Student: The target is 5-carboxymethyl-2-hydroxymuconate Delta-isomerase from Legionella, possibly just one domain of it. The binder is a 74-residue minibinder.

Target sequence: MPLIILEYSNNIYPTPDIKAFFAKIHQLLEKELPTQLSSCKSRCVVHDSFYIGDGSIKNAFTHLAIKIMPGRTVEKKQQVLKEVMDIMNEFFQRYEGSMNLQKSVELMDLDVHYLKDFKSA

Starting binder: GHHHPSQAERRRRLRLFQRAMQQAFQEYERQFNRLRRIAEREGLSSEEASELLDELEDWLEYQYFYYQERFLAQ

The two are predicted to dock like this:
Amino acid sequence: MPLIILEYSNNIYPTPDIKAFFAKIHQLLEKELPTQLSSCKSRCVVHDSFYIGDGSIKNAFTHLAIKIMPGRTVEKKQQVLKEVMDIMNEFFQRYEGSMNLQKSVELMDLDVHYLKDFKSA
Amino acid sequence: GHHHPSQAERRRRLRLFQRAMQQAFQEYERQFNRLRRIAEREGLSSEEASELLDELEDWLEYQYFYYQERFLAQ
């Protein structure tokens, strides 16, 4: 049941291949968490308004937030987080020559206050 | 009929929930890996493998909501 949000500043150009990125993330999560591939839901937010550090037009960011069902060990989550960052680095390295690109990833358990529609809704 | 649980009791209930989910996930992971090995041996597609795992995924989500209600409702 992973919920995945990628955010980035719109000065990242050309537009990243977001579907290819999410496909790699979903395949990693399926294998390593593990989780069912069809349970992964990803979305992207591109920010038109942002301000980073000193406000230089070369400053850019990407941030990936992943929420998962609880129950995994800290060691498993740390392993997965490192592997997710490797995918982030691979997909976004092309922008680093022209931009001051900051990349970050967080992986967290769902809040204990979570509800979704299930069978008996 | 309710009284407000203390901060200590809320922390205790959270720990019970977390422990229950740790145990549930250990079983989920065991069964996930078993079913994935079966799917690979039988040469199933990604979609066929997902259908094999649907019931297991529903079971894990049911555990989450069951323990959420049992330990964290109130």
């Amino acid at each position: 049941m992973p919920l995945i949000i990628l955010e980035y500043s719109n000065n990242i150009y050309p537009t990243p291949d977001i579907k290819a990125f999410f496909a790699k993330i979903h395949q990693l999560l399926e294998k390593e968490l593990p989780t069912q591939l069809s349970s992964c839901k990803s979305r992207c937010v591109v920010h038109d308004s942002f301000y980073i550090g000193d406000g230089s037009i070369k400053n850019a960011f990407t941030h990936l937030a992943i929420k998962i069902m609880p129950g995994r060990t800290v060691e498993k989550k740390q392993q997965v987080l490192k592997e997710v960052m490797d995918i982030m680095n691979e997909f976004f390295q092309r922008y680093e020559g022209s931009m001051n690109l900051q990349k970050s990833v967080e992986l967290m358990d769902l809040d204990v206050h979570y509800l979704k529609d299930f069978k008996s809704a | 009929g309710h009284h407000h649980p203390s901060q200590a009791e809320r922390r205790r209930r959270l720990r019970l929930f977390q422990r229950a989910m740790q145990q549930a996930f250990q079983e989920y992971e065991r069964q996930f890996n078993r079913l994935r090995r079966i799917a690979e041996r039988e040469g199933l597609s990604s979609e066929e493998a997902s259908e094999l795992l649907d019931e297991l995924e529903d079971w894990l989500e049911y555990q989450y909501f069951y323990y959420q209600e049992r330990f964290l409702a109130q």

Where does it sit?

Tutor: Its two helices lie against a site made mostly of loops, including the target's Pro34 to Gln36, Met69 to Arg72 and Asp111 to Lys116. The structures and binding effects here, however plausible, are computed rather than measured.

Student: Take glutamate 57 to histidine. This second-helix glutamate hydrogen-bonds to the target's Ser39 and Met1 backbone. Does the variant bind more or less avidly than its parent, the best design so far?

Tutor: Far less avidly, the prediction says. His57 lies against the target's Thr35 and Gln36 and hydrogen-bonds to Gln36, but both original bonds are gone. A ring probably cannot replace the carboxylate's reach and charge. We keep Glu57.

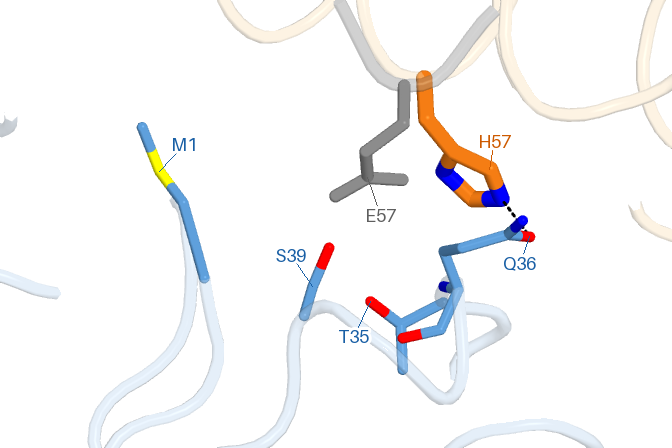
Glutamate 57 to histidine near the target's Met1, Thr35, Gln36 and Ser39, with the old side chain gray, the new one orange and target residues blue. These views use one predicted model apiece and draw its polar contacts as dashes; some don't hold up in repeat predictions, and the text doesn't count them.

Student: Choose a label for tyrosine 64 to phenylalanine: beneficial, detrimental or neutral. This second-helix ring touches the target's Met69, Pro70 and Tyr114 and hydrogen-bonds to the Asp111 backbone.

Tutor: Beneficial, as modelled. Phe64 gives up the hydrogen bond, keeps the packing and adds the target's Val112. This largely nonpolar patch seems to prefer a ring without a hydroxyl. The variant becomes the parent.

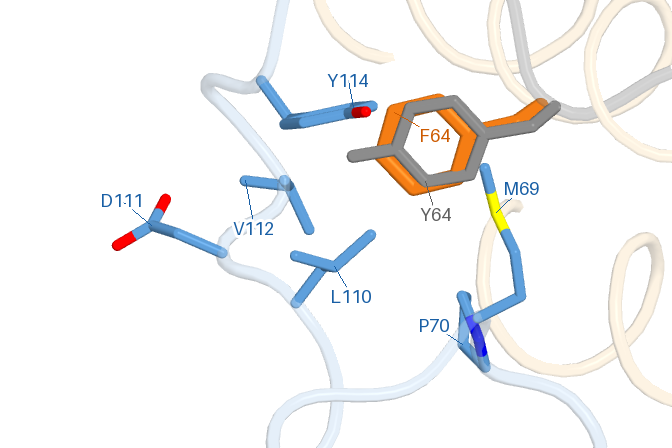
Tyrosine 64 to phenylalanine among the target's Met69, Pro70, Asp111, Val112 and Tyr114.

Student: Rate phenylalanine 64 to leucine, replacing the ring against the target's Met69, Pro70, Val112 and Tyr114. Helps, hurts or neutral?

Tutor: It is predicted to hurt. Of those residues, Leu64 reaches only Met69, so it is probably too small for the patch. Phe64 stays.

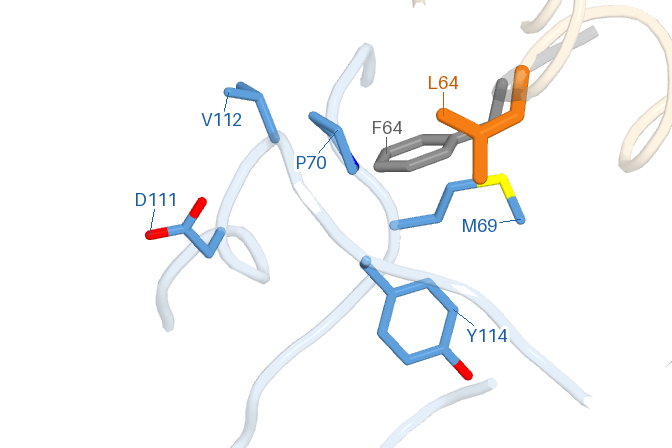
Phenylalanine 64 to leucine beside the target's Met69, Pro70, Val112 and Tyr114.

Student: Before I order phenylalanine 32 to tryptophan with leucine 60 to phenylalanine, does the pair hurt binding? Phe32, on the first helix, touches the target's Pro34 and Thr35; Leu60, on the second, touches its Met69.

Tutor: No, it is expected to help. Trp32 extends to the target's Gln36, and Phe60 still meets Met69. The binder's Phe25 also gains the target's Leu33 and Pro34, and its Tyr28 gains Pro34. Larger rings may fill the interface better, though neither substitution can take the credit alone. Both enter the parent.

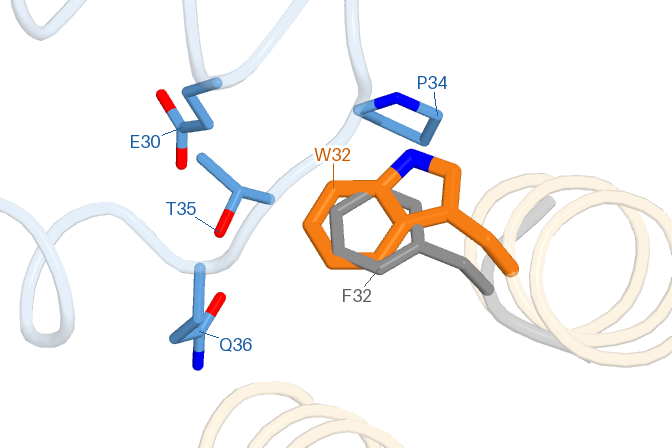
Phenylalanine 32 to tryptophan beside the target's Pro34, Thr35 and Gln36.

Student: Explain what alanine 20 to glycine does. That first-helix alanine has no lasting contact with the target.

Tutor: It leaves predicted binding about unchanged. Glycine makes no steady contact either, and although it tends to loosen helices, no cost shows here. We keep alanine.

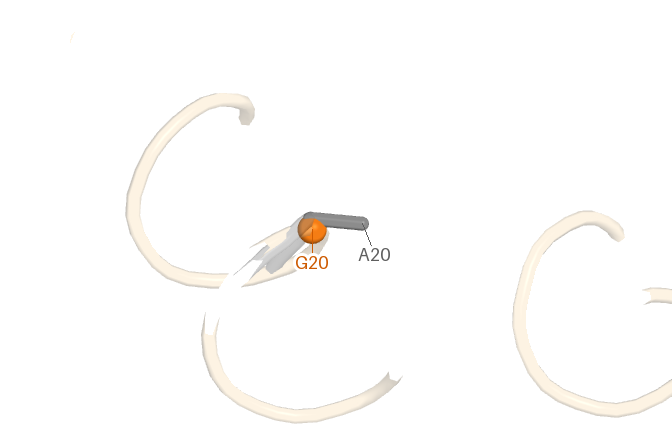
Alanine 20 to glycine, with no target residue near enough to draw.

Student: Now glutamate 57 to aspartate with glutamine 68 to glutamate, both on the second helix. Glu57 currently hydrogen-bonds to the target's Thr35 and Ser39 and touches Gln36; Gln68 bonds to the backbone of its Val112 and Tyr114. More or less avid?

Tutor: Less avid, the modelling suggests. Asp57 bonds only to the target's Gln36, and Glu68 merely grazes Val112. Aspartate may be too short, and glutamate lacks the amide that can donate hydrogen bonds to backbone carbonyls. Either or both could be responsible, and neither is kept.

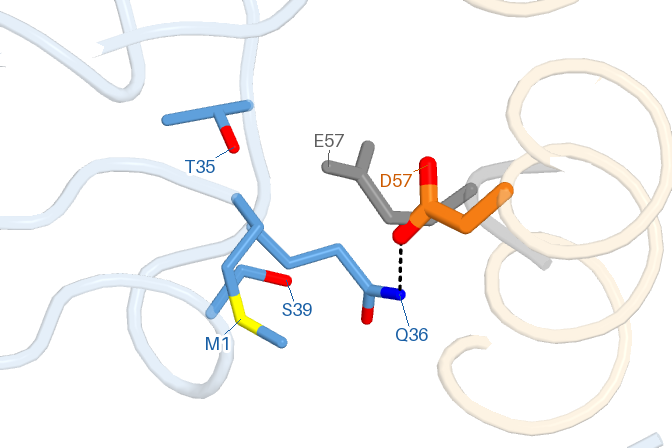
Glutamate 57 to aspartate near the target's Met1, Thr35, Gln36 and Ser39.

Student: Which label fits tyrosine 28 to leucine? The first-helix tyrosine rests on the target's Pro34.

Tutor: Neutral, by prediction. Leu28 leaves Pro34 and only brushes the target's Arg72, so that ring contact looks dispensable. The parent keeps Tyr28.

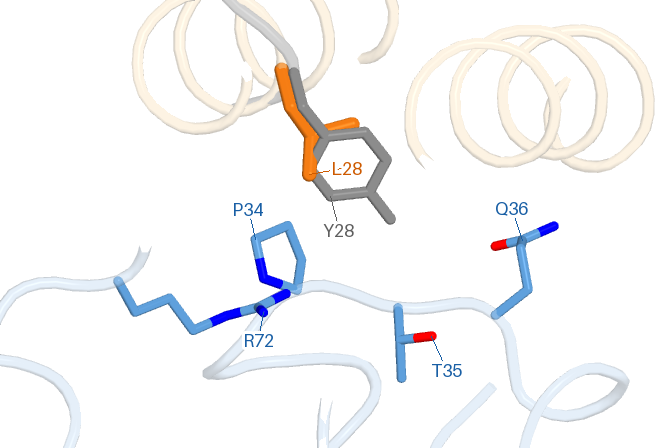
Tyrosine 28 to leucine near the target's Pro34 and Arg72.

Student: Rate glutamine 22 to alanine, where the first helix meets the target's Gly71.

Tutor: Neutral, as computed. Alanine hardly reaches Gly71, suggesting that the glutamine's contact contributes little. The parent stands.

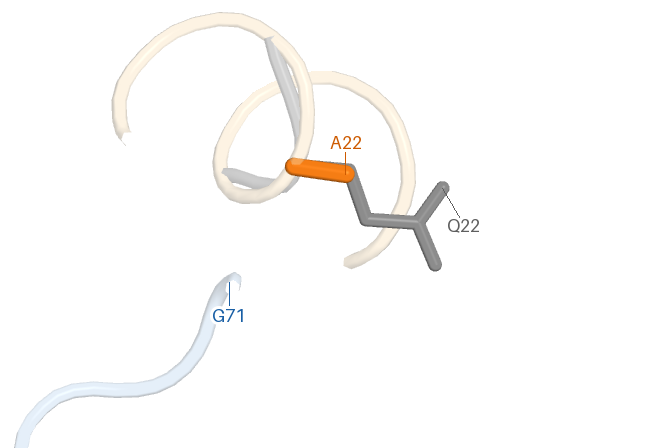
Glutamine 22 to alanine opposite the target's Gly71.

Student: Would ordering leucine 56 to alanine cost me binding? This second-helix leucine has no steady partner on the target.

Tutor: No, it is predicted to help. Ala56 has no steady partner either, so the contacts do not explain the gain. The helices might settle together differently, but that is a guess. This variant becomes the parent.

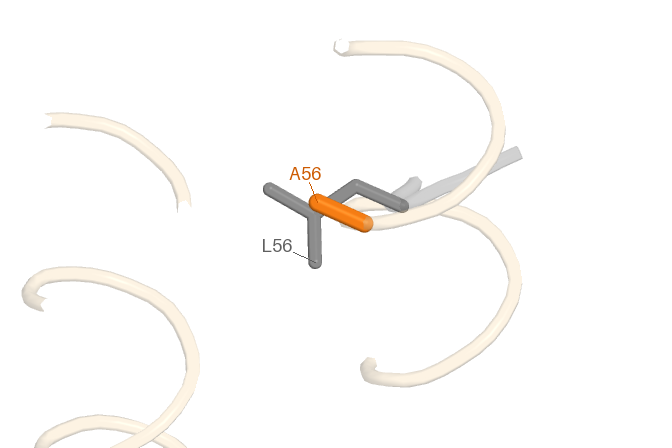
Leucine 56 to alanine, with no target residue close enough to show.

Student: Explain phenylalanine 25 to isoleucine with glutamate 29 to leucine, both on the first helix. Phe25 touches the target's Leu33, Pro34, Gly71 and Arg72, and Glu29 now forms a salt bridge with its Lys76.

Tutor: The pair greatly impairs predicted binding. Ile25 keeps the target's Gly71 and Arg72 but loses Leu33 and Pro34. Leu29 touches Pro34 but cannot form the salt bridge. Losing a ring that spans two loops, losing the charge pair, or both could explain it. Both substitutions are dropped.

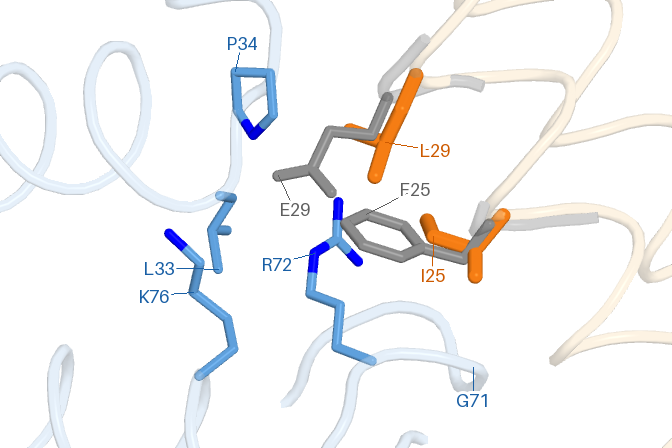
Phenylalanine 25 to isoleucine and glutamate 29 to leucine near the target's Leu33, Pro34, Gly71, Arg72 and Lys76.

Student: Aspartate 54, on the second helix, hydrogen-bonds to the target's Gln36. After aspartate 54 to asparagine, is binding more or less avid?

Tutor: Apparently neither; predicted binding is about the same. Asn54 keeps the bond and also lies against Gln36, so the charge seems unnecessary. Asp54 stays.

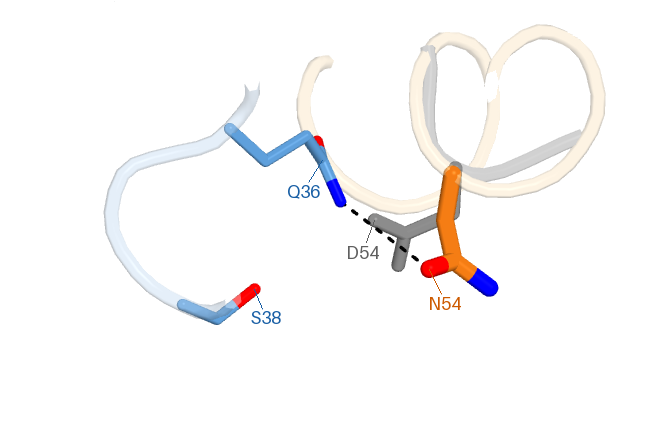
Aspartate 54 to asparagine near the target's Gln36 and Ser38.

Student: Label aspartate 54 to serine, shortening that same partner of the target's Gln36.

Tutor: Neutral in the predictions. Ser54 bonds to Gln36 through backbone. The binder's Ser50 loses its bonds to that residue while its Glu57 gains one, so this polar network appears adaptable. The parent is unchanged.

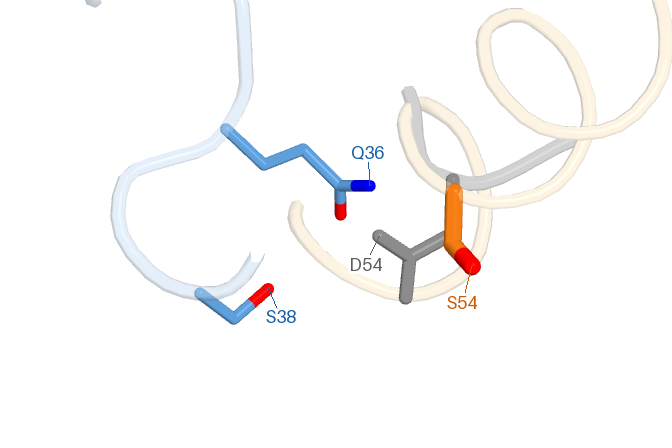
Aspartate 54 to serine near the target's Gln36 and Ser38.

Student: Rate phenylalanine 64 to leucine in the present parent, which carries Trp32, Ala56 and Phe60. The ring still touches the target's Met69, Pro70, Val112 and Tyr114.

Tutor: It hurts predicted binding here too. Leu64 holds Met69 and Pro70 but misses Val112 and Tyr114. The binder's Phe17 also loses the target's Pro70, and its Phe65 loses Tyr114. A ring seems needed to span these loops, so Phe64 remains.

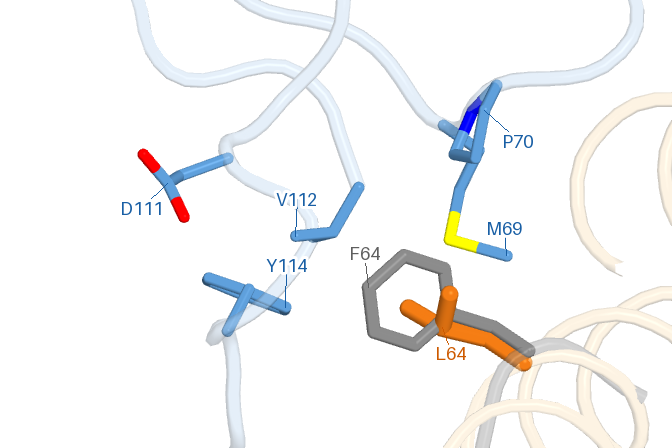
Phenylalanine 64 to leucine among the target's Met69, Pro70, Val112 and Tyr114.

Student: Before glutamate 61 to aspartate goes on the order sheet, does it hurt? This second-helix glutamate touches the target's Met69 and Lys116, forming a salt bridge with the lysine.

Tutor: No, it is computed to be essentially neutral. Asp61 preserves those interactions, perhaps because the flexible lysine can meet a shorter acid. We keep Glu61.

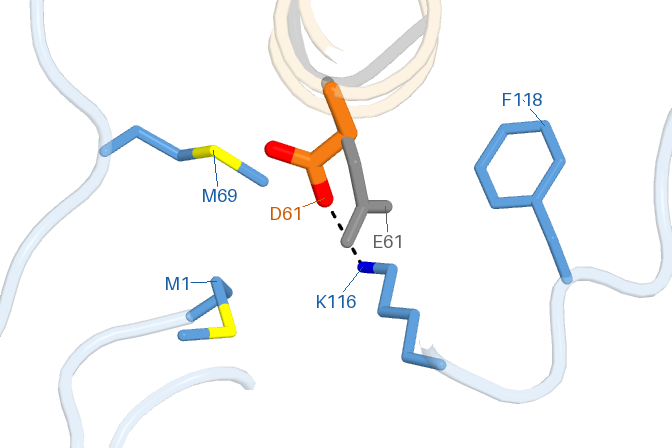
Glutamate 61 to aspartate near the target's Met69 and Lys116.

Student: Explain what phenylalanine 65 to leucine does. That second-helix ring lies on the target's Tyr114, Leu115 and Phe118.

Tutor: It leaves modelled binding much as it was. Leu65 retains only the target's Phe118, which the binder's Glu61 now touches too. The broader packing seems to matter less here than at position 64. The parent keeps Phe65.

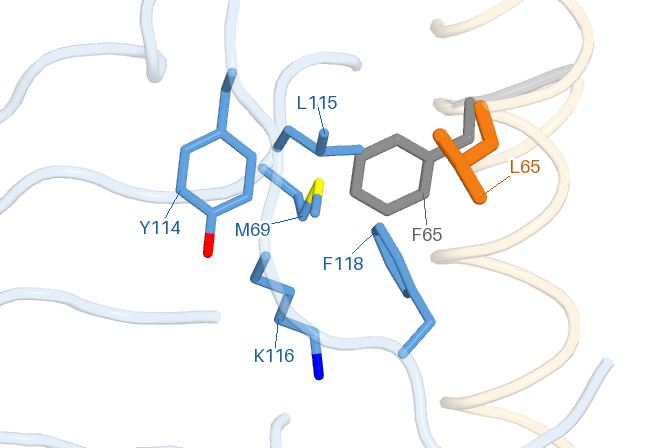
Phenylalanine 65 to leucine beside the target's Tyr114, Leu115 and Phe118.

Student: Consider tyrosine 28 to phenylalanine with phenylalanine 60 to tyrosine. Tyr28 rests on the target's Pro34 and now bonds to its backbone; Phe60 touches the target's Met69. More or less avid?

Tutor: Neither, going by the prediction. Phe28 keeps the packing without the bond. Tyr60 keeps its packing and hydrogen-bonds to the target's Arg72 and the backbone of Met69 and Pro70. Those bonds may only repay the cost of taking a hydroxyl out of water, or the substitutions may offset each other. Neither is adopted.

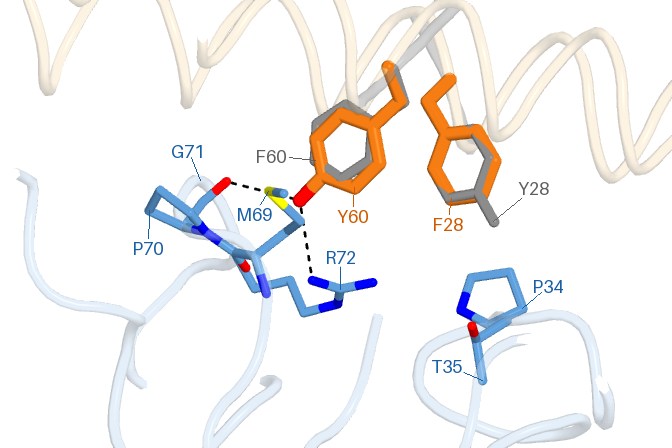
Tyrosine 28 to phenylalanine and phenylalanine 60 to tyrosine near the target's Pro34, Met69, Pro70 and Arg72.

Student: Choose a label for glutamine 22 to histidine, at the contact with the target's Gly71.

Tutor: Neutral, as predicted. His22 hydrogen-bonds to the Gly71 backbone without evident benefit. Together with the alanine variant, that suggests a tolerant position. Gln22 stays.

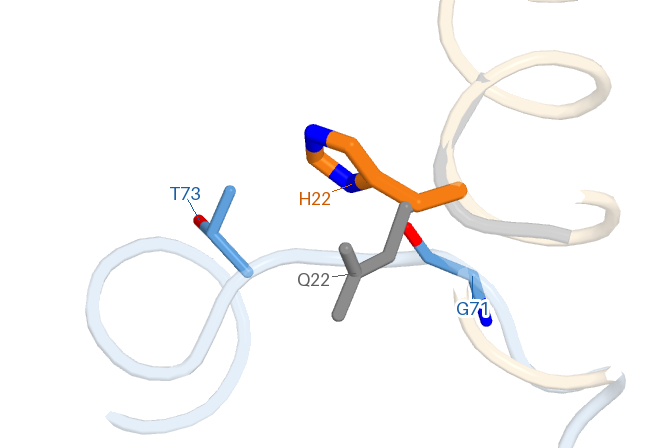
Glutamine 22 to histidine near the target's Gly71 and Thr73.

Student: Which design is best overall?

Tutor: The parent carrying tyrosine 64 to phenylalanine, phenylalanine 32 to tryptophan, leucine 60 to phenylalanine and leucine 56 to alanine. It is predicted to bind far better than the starting design, with a confidently modelled interface.

Final binder: GHHHPSQAERRRRLRLFQRAMQQAFQEYERQWNRLRRIAEREGLSSEEASELLDEAEDWFEYQFFYYQERFLAQ

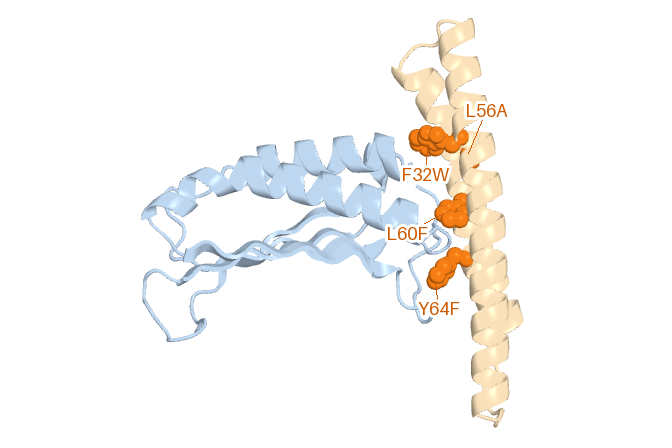
The final complex, with the target pale blue, the binder pale orange and side chains that differ from the start as orange spheres.

Student: So what does this target want from a binder?

Tutor: The predictions favor aromatic rings against its loops. The clearest case is the binder's Phe64, spanning the target's Met69, Pro70, Val112 and Tyr114, where both tyrosine and leucine fare worse. Trp32 against the target's Pro34 to Gln36 and Phe60 against its Met69 are favored as a pair. Alanine is preferred to leucine at binder position 56, for reasons unknown.

They also favor keeping the binder's long, acidic Glu57 by the target's Thr35 and Ser39. On evidence from paired substitutions only, they support the binder's Phe25 between two loops, its Glu29 opposite the target's Lys76, and its Gln68 amide against the target's Val112 and Tyr114 backbone.

Binder positions 20, 22, 28, 54, 61 and 65 tolerate the substitutions tried, and an added hydrogen bond does not guarantee a gain. The predictions argue against histidine at 57, leucine at 64, aspartate at 57 with glutamate at 68, and isoleucine at 25 with leucine at 29.